Student: An arginine on a helix of the target, the enamine deaminase RidA from Actinomycetota, stands out at this site: it has a charged tip and a long, greasy stem.

The target's sequence is: MGERQIVEVEGLAPPGTSYSHGVVGDGRFLYVAGQVGLGSDRVLIGDDAESQARQAFANVRAVLAGAGCDFSSVVKLTTYLTDRADYPAVAKARADFITAPFPASTAIVVAGLPDPRYLVEIDAVAVVPR

The starting nanobody, numbered sequentially rather than by an antibody scheme, is: QVQLQESGGGLVQAGGSLRLSCAKSGRSTEPDKMGWFRQAPGKEREFVAAISWSTGRTNYADSVKGRFTILRDKGMNTAYLQMNSLEPEDTAVYYCAAIYFDFFTLEEEYFWGQGTQVTVSS

Predicted structure:
Amino acid sequence: MGERQIVEVEGLAPPGTSYSHGVVGDGRFLYVAGQVGLGSDRVLIGDDAESQARQAFANVRAVLAGAGCDFSSVVKLTTYLTDRADYPAVAKARADFITAPFPASTAIVVAGLPDPRYLVEIDAVAVVPR
Amino acid sequence: QVQLQESGGGLVQAGGSLRLSCAKSGRSTEPDKMGWFRQAPGKEREFVAAISWSTGRTNYADSVKGRFTILRDKGMNTAYLQMNSLEPEDTAVYYCAAIYFDFFTLEEEYFWGQGTQVTVSS
């Protein structure tokens, strides 16, 4: 299991509901490639953002498990959306996978993902024990 | 503050069409989405359709897919619901909603119109 330390920052406003301002990790780096809402058969799960996000998070979890870890080892999470109106649905899905202490997190609305049917993509960086 | 003015309701025979309008005023910030909900007597308010304000992407309840179309005109700050092939089961008060998402709290804030009656006679 990787080691994480949450950074407390006096000069910033408190972080929002489900992220930390900074996370220091100690261990070996695991880079999780961007995951979209494809099931193991490469069929897109659902035509809505919540369904696709839930599958994308499940895919991230599978990669973490392949390295012997889980979301508690994640130091940075990045979420790509094609429509800002979908962010509440993605946040709902995320809450089922990620609890405090939270990773550092970025969410960004992009012009598009490689397939126009993809509504969300998620990547992560984790630390695992040496 | 957000104010929504609905119009276009009325009485129509089954198979007919109506177009609802919802003009938004008050708050200068654009909503994340606008949508239509409906409530029949004795039933809970149910989702009908929504449109992303920035992208125009739409979402529909299964019961109205293929018959209803939600549209927006950003210049007029107005959402529309084109209702075709109306059935008696579509009879309800139709409510417009403007929906704002707070990124830091992760909460959605709904602003509602007064409702407009749609009655579909057999």

Tutor: All the structures and binding effects here come from prediction, with no laboratory measurement behind them. Each mutant is compared with the incumbent, the best binder so far.

Student: The binder's T55 hydrogen-bonds to target D83, and its F101 rests on target Y87 and P88. What does T55I with F101L do to the complex?

Tutor: It is predicted to weaken it greatly. No reliable pose emerges, so the lost hydroxyl and lost ring cannot be judged separately.

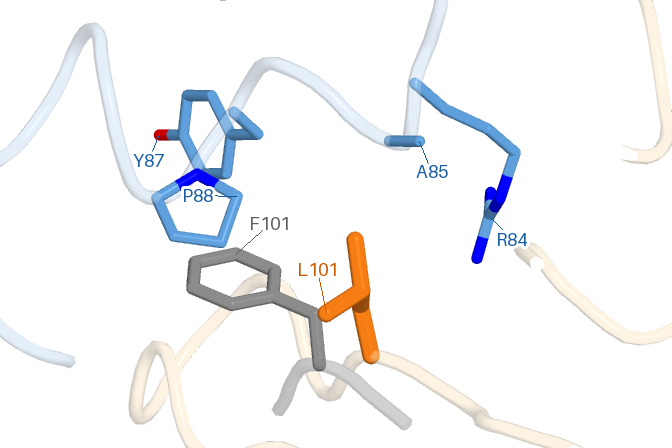
F101L near target Y87 and P88, with the old side chain gray, the new one orange and target residues blue. These views use one predicted model apiece and draw its polar contacts as dashes; only those that persist from model to model count as bonds in the text.

Student: S52 also hydrogen-bonds to target D83, while L106 lies against target T17 and A91. Is weaker binding predicted for S52T with L106F?

Tutor: Yes, it is predicted to be far weaker, and the model cannot place the binder confidently. Both mutations add bulk, so either might crowd the interface.

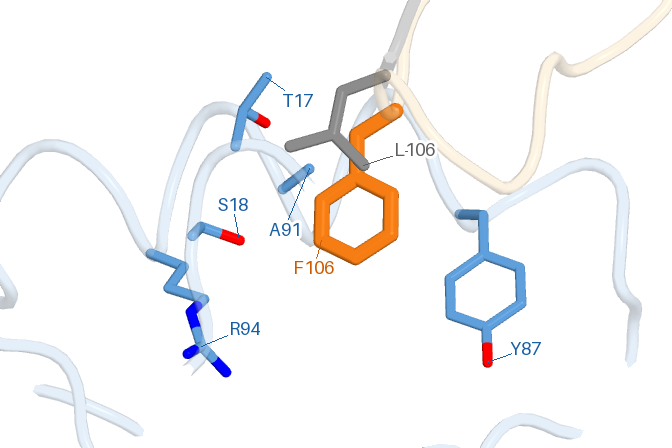
L106F near target T17, A91 and R94.

Student: K33 in CDR1 touches target A85. Is K33R predicted to bind more tightly?

Tutor: No, predicted binding is essentially unchanged. Arginine keeps both the charge and the contact with A85.

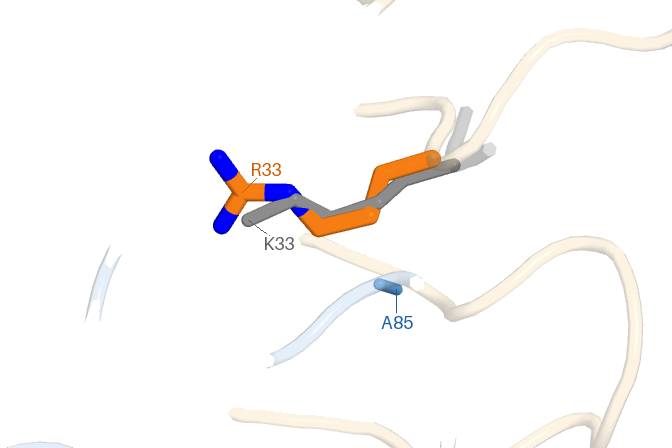
K33R beside target A85.

Student: R57 in CDR2 forms salt bridges with target D83 and D86 and leans on L119. What does R57H do?

Tutor: It weakens the modelled complex. Histidine only grazes D83, probably lacking the reach and steady positive charge to pair with the aspartates.

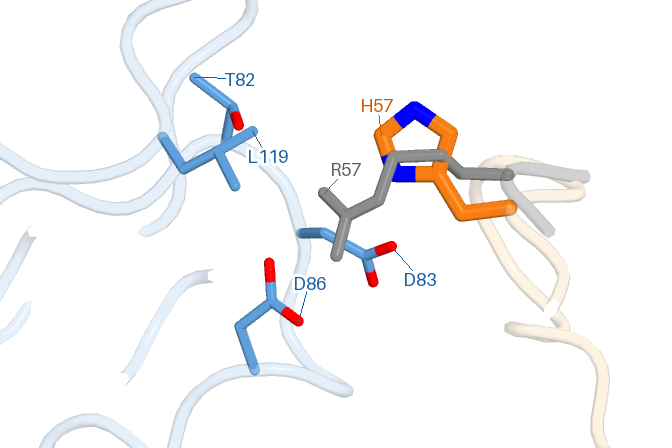
R57H with target D83, D86 and L119.

Student: Back to L106 in CDR3, against target T17 and A91. Is L106E expected to bind less well?

Tutor: No, better binding is expected, and it becomes the incumbent. Glutamate hydrogen-bonds to target S18 and forms a salt bridge with R94, apparently using polar partners that leucine cannot satisfy.

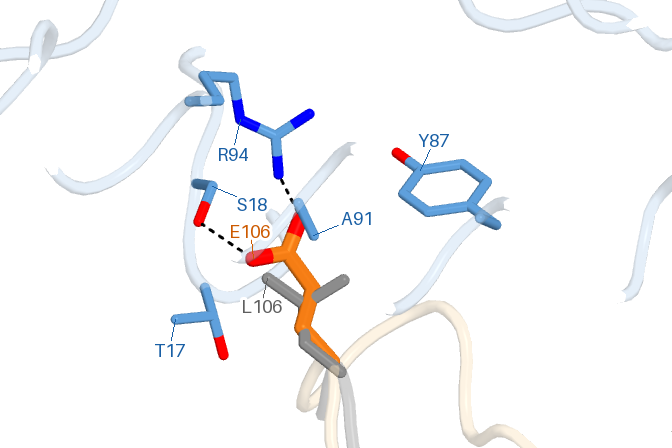
L106E with target T17, S18 and R94.

Student: E30 in CDR1 has no lasting contact with the target. Is E30D computed to be a tighter binder?

Tutor: No, it is predicted to bind about equally. The shorter acid finds no steady partner either, and E30 stays.

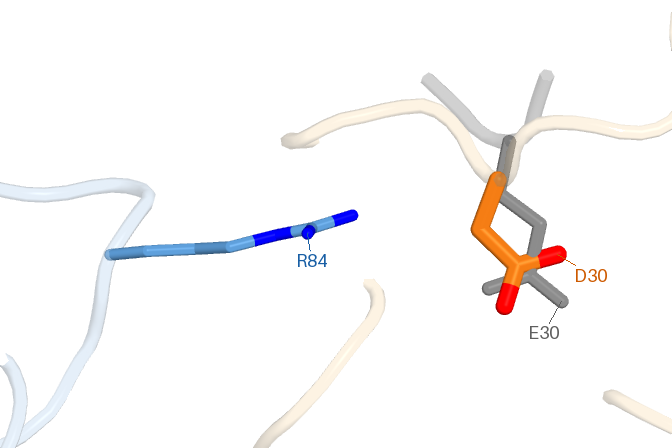
E30D near target R84.

Student: S54 in CDR2 just brushes target D83 and R84. What does pairing S54D with E30D do?

Tutor: It strengthens the predicted complex, and both mutations join the incumbent. D54 lies against R84 and forms a salt bridge with it, while D30 only skims it. Since E30D alone makes little difference, S54D is the likely source of the gain.

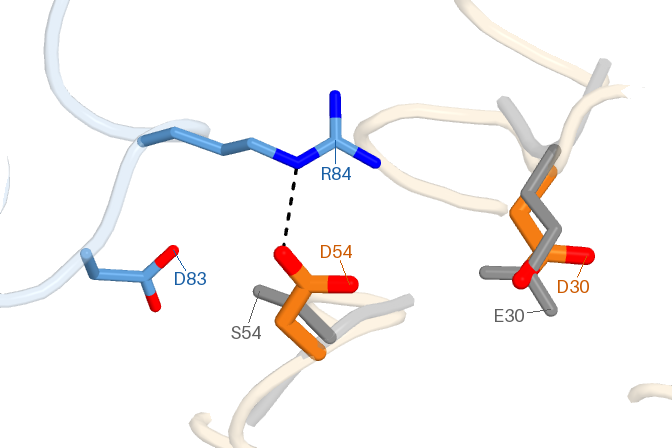
S54D and E30D near target D83 and R84.

Student: Would F101L alone, replacing the ring on target Y87 and P88, be expected to bind less well?

Tutor: Yes, weaker binding is expected. Leucine still touches both; elsewhere, E106 gains contact with target A91 and D54 loses its packing on R84. The broad aromatic face probably fits the tyrosine and proline better.

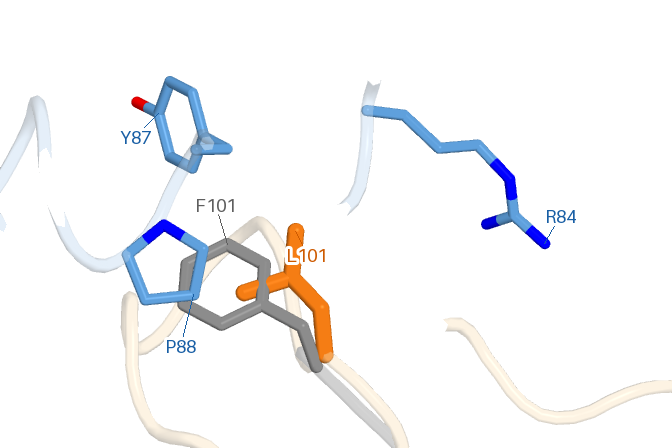
F101L against target Y87 and P88.

Student: D32 in CDR1 has a salt bridge to target R84. Does D32N tighten the modelled binding?

Tutor: Not appreciably in the predictions, so D32 stays. Asparagine hydrogen-bonds to R84, including its backbone, and touches A85, while K33 and R57 lose contact with target A85 and L119 respectively. The charge here seems replaceable.

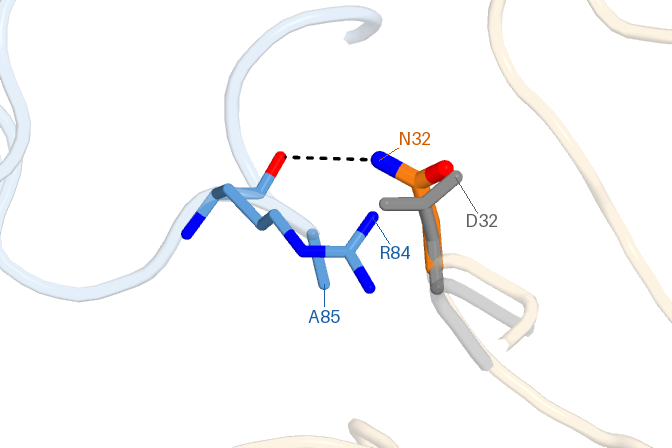
D32N with target R84 and A85.

Student: T105 hydrogen-bonds through its backbone to target T17. What effect has T105A?

Tutor: Nothing notable is predicted. The bond survives, as it needs no threonine side chain.

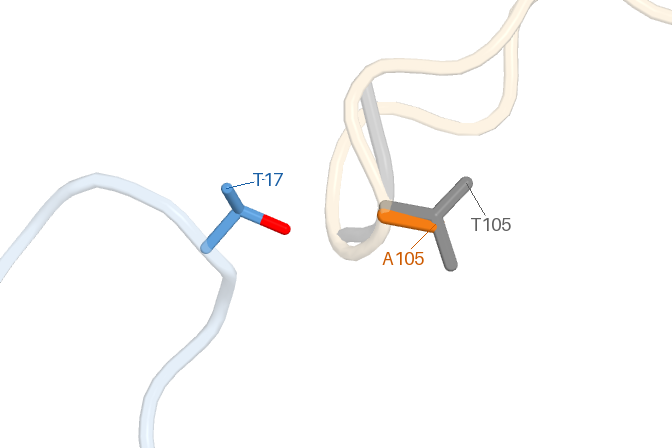
T105A beside target T17.

Student: R57 bridges to target D83 and D86, while F104 rests on target G16 and bonds through its backbone to T17. Is weaker binding expected from R57G with F104L?

Tutor: Yes, that is the prediction. Leucine preserves the G16 and T17 contacts, but glycine makes no steady contact. Together with R57H, that points to the missing arginine, though F104L may contribute.

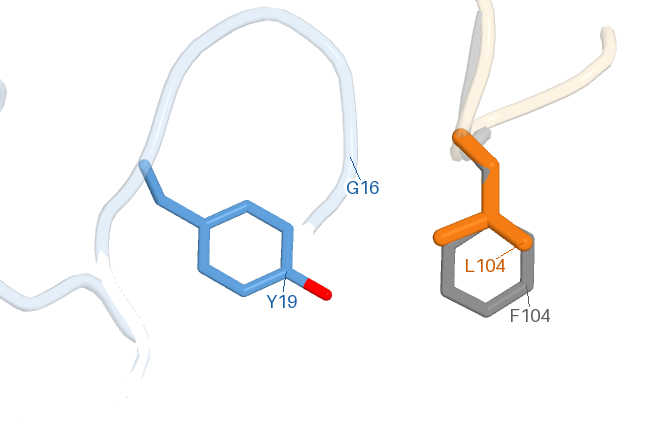
F104L near target G16 and Y19.

Student: E108 in CDR3 sits against target P88. Is E108Q predicted to bind more tightly?

Tutor: No, computed binding is much the same. Glutamine covers the proline too, suggesting that shape matters here more than charge.

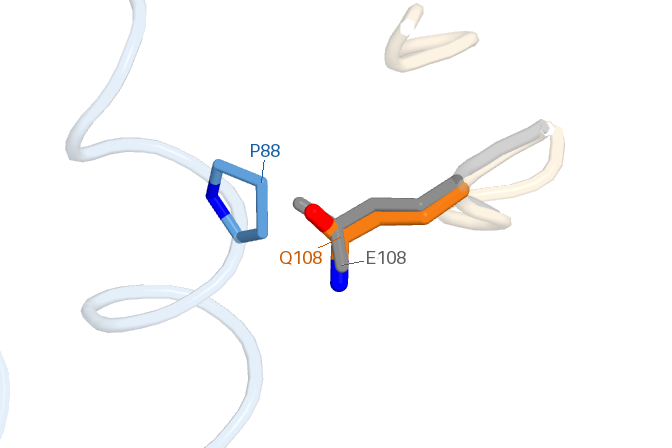
E108Q beside target P88.

Student: What does D32I, replacing the aspartate paired with target R84, do to the complex?

Tutor: It is predicted to strengthen it, giving a new incumbent. Isoleucine nestles against R84, A85 and P88, although the K33 contact with A85 and the R57 contact with L119 drop away. Covering this nonpolar patch seems worth more than the salt bridge, perhaps because D54 already pairs with R84.

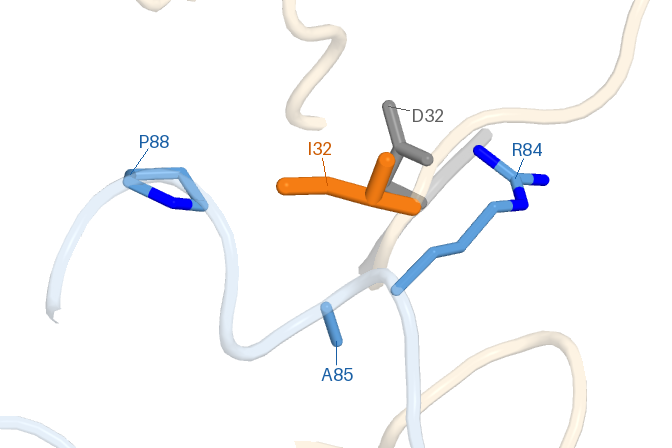
D32I with target R84, A85 and P88.

Student: S52 hydrogen-bonds to target D83, and D54 pairs with R84. Should S52E with D54N be expected to bind less well?

Tutor: Yes, much weaker binding is expected. E52 touches A85, as K33 again does, but brings negative charge close to target D83 and D86. N54 loses the salt bridge and hardly reaches D83. Repulsion and lost attraction could both contribute.

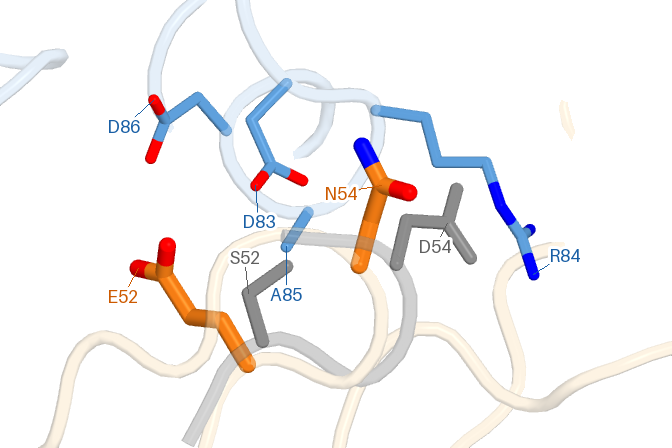
S52E and D54N among target D83, R84, A85 and D86.

Student: I32 covers target R84, A85 and P88, and D54 pairs with R84. Is I32D with D54H computed to bind more tightly?

Tutor: No, predicted binding is weaker. D32 regains its salt bridge, while H54 touches R84 without one. K33 returns to A85, and the binder's P31 loses its backbone hydrogen bond to R84. Undoing D32I could itself explain the decline, so histidine's share is unclear.

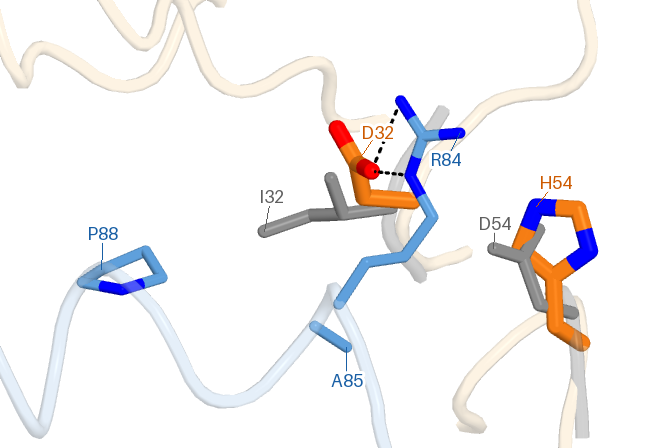
I32D and D54H with target R84, A85 and P88.

Student: P31 makes that backbone bond to target R84, and F104 lies on target G16 while bonding to T17. What do P31G and F104W do together?

Tutor: They weaken the modelled complex greatly. G31 scarcely touches R84 and A85, and I32 loses its packing. W104 keeps the T17 bonds but leaves G16. New contacts from K33, R57 and E106 evidently do not compensate. Glycine may loosen CDR1, or tryptophan may fit poorly; neither is isolated.

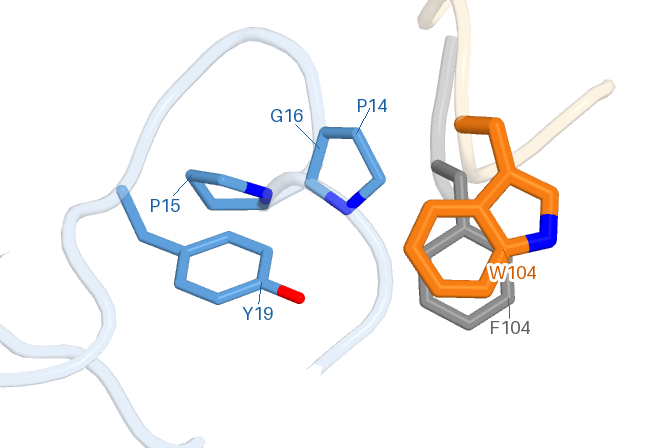
F104W near target P15, G16 and Y19.

Student: Which design comes out best overall?

Tutor: The one carrying E30D, D32I, S54D and L106E. It has a confidently modelled interface and is predicted to bind far better than the starting nanobody.

Its sequence is: QVQLQESGGGLVQAGGSLRLSCAKSGRSTDPIKMGWFRQAPGKEREFVAAISWDTGRTNYADSVKGRFTILRDKGMNTAYLQMNSLEPEDTAVYYCAAIYFDFFTEEEEYFWGQGTQVTVSS

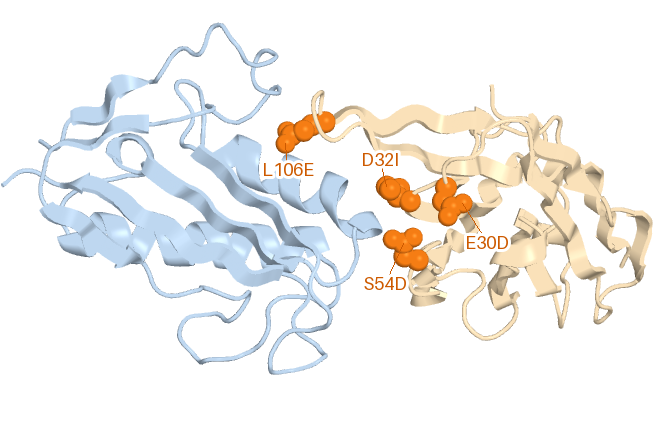
The final complex, with the target pale blue, the binder pale orange and side chains that differ from the start as orange spheres.

Student: So what does this target want from a binder?

Tutor: The predictions favor matching its charges while covering its nonpolar surfaces. On the binder, that means an acid at 54 for target R84, an acid at 106 for S18 and R94, and arginine at 57 for D83 and D86. It also means isoleucine at 32, over R84, A85 and P88, and an aromatic ring at 101, on Y87 and P88.

The best model also has binder S52 and T55 bonding to D83, P31 to R84, F103 resting on Y87, and the backbone of 104 and 105 holding T17, though their separate contributions are untested. Positions 30, 33, 105 and 108 tolerate the modest changes tried. The predictions argue against shortening R57 or replacing F101 with leucine and, less certainly because those mutations come in pairs, against acid or added bulk at 52, glycine at 31 and tryptophan at 104.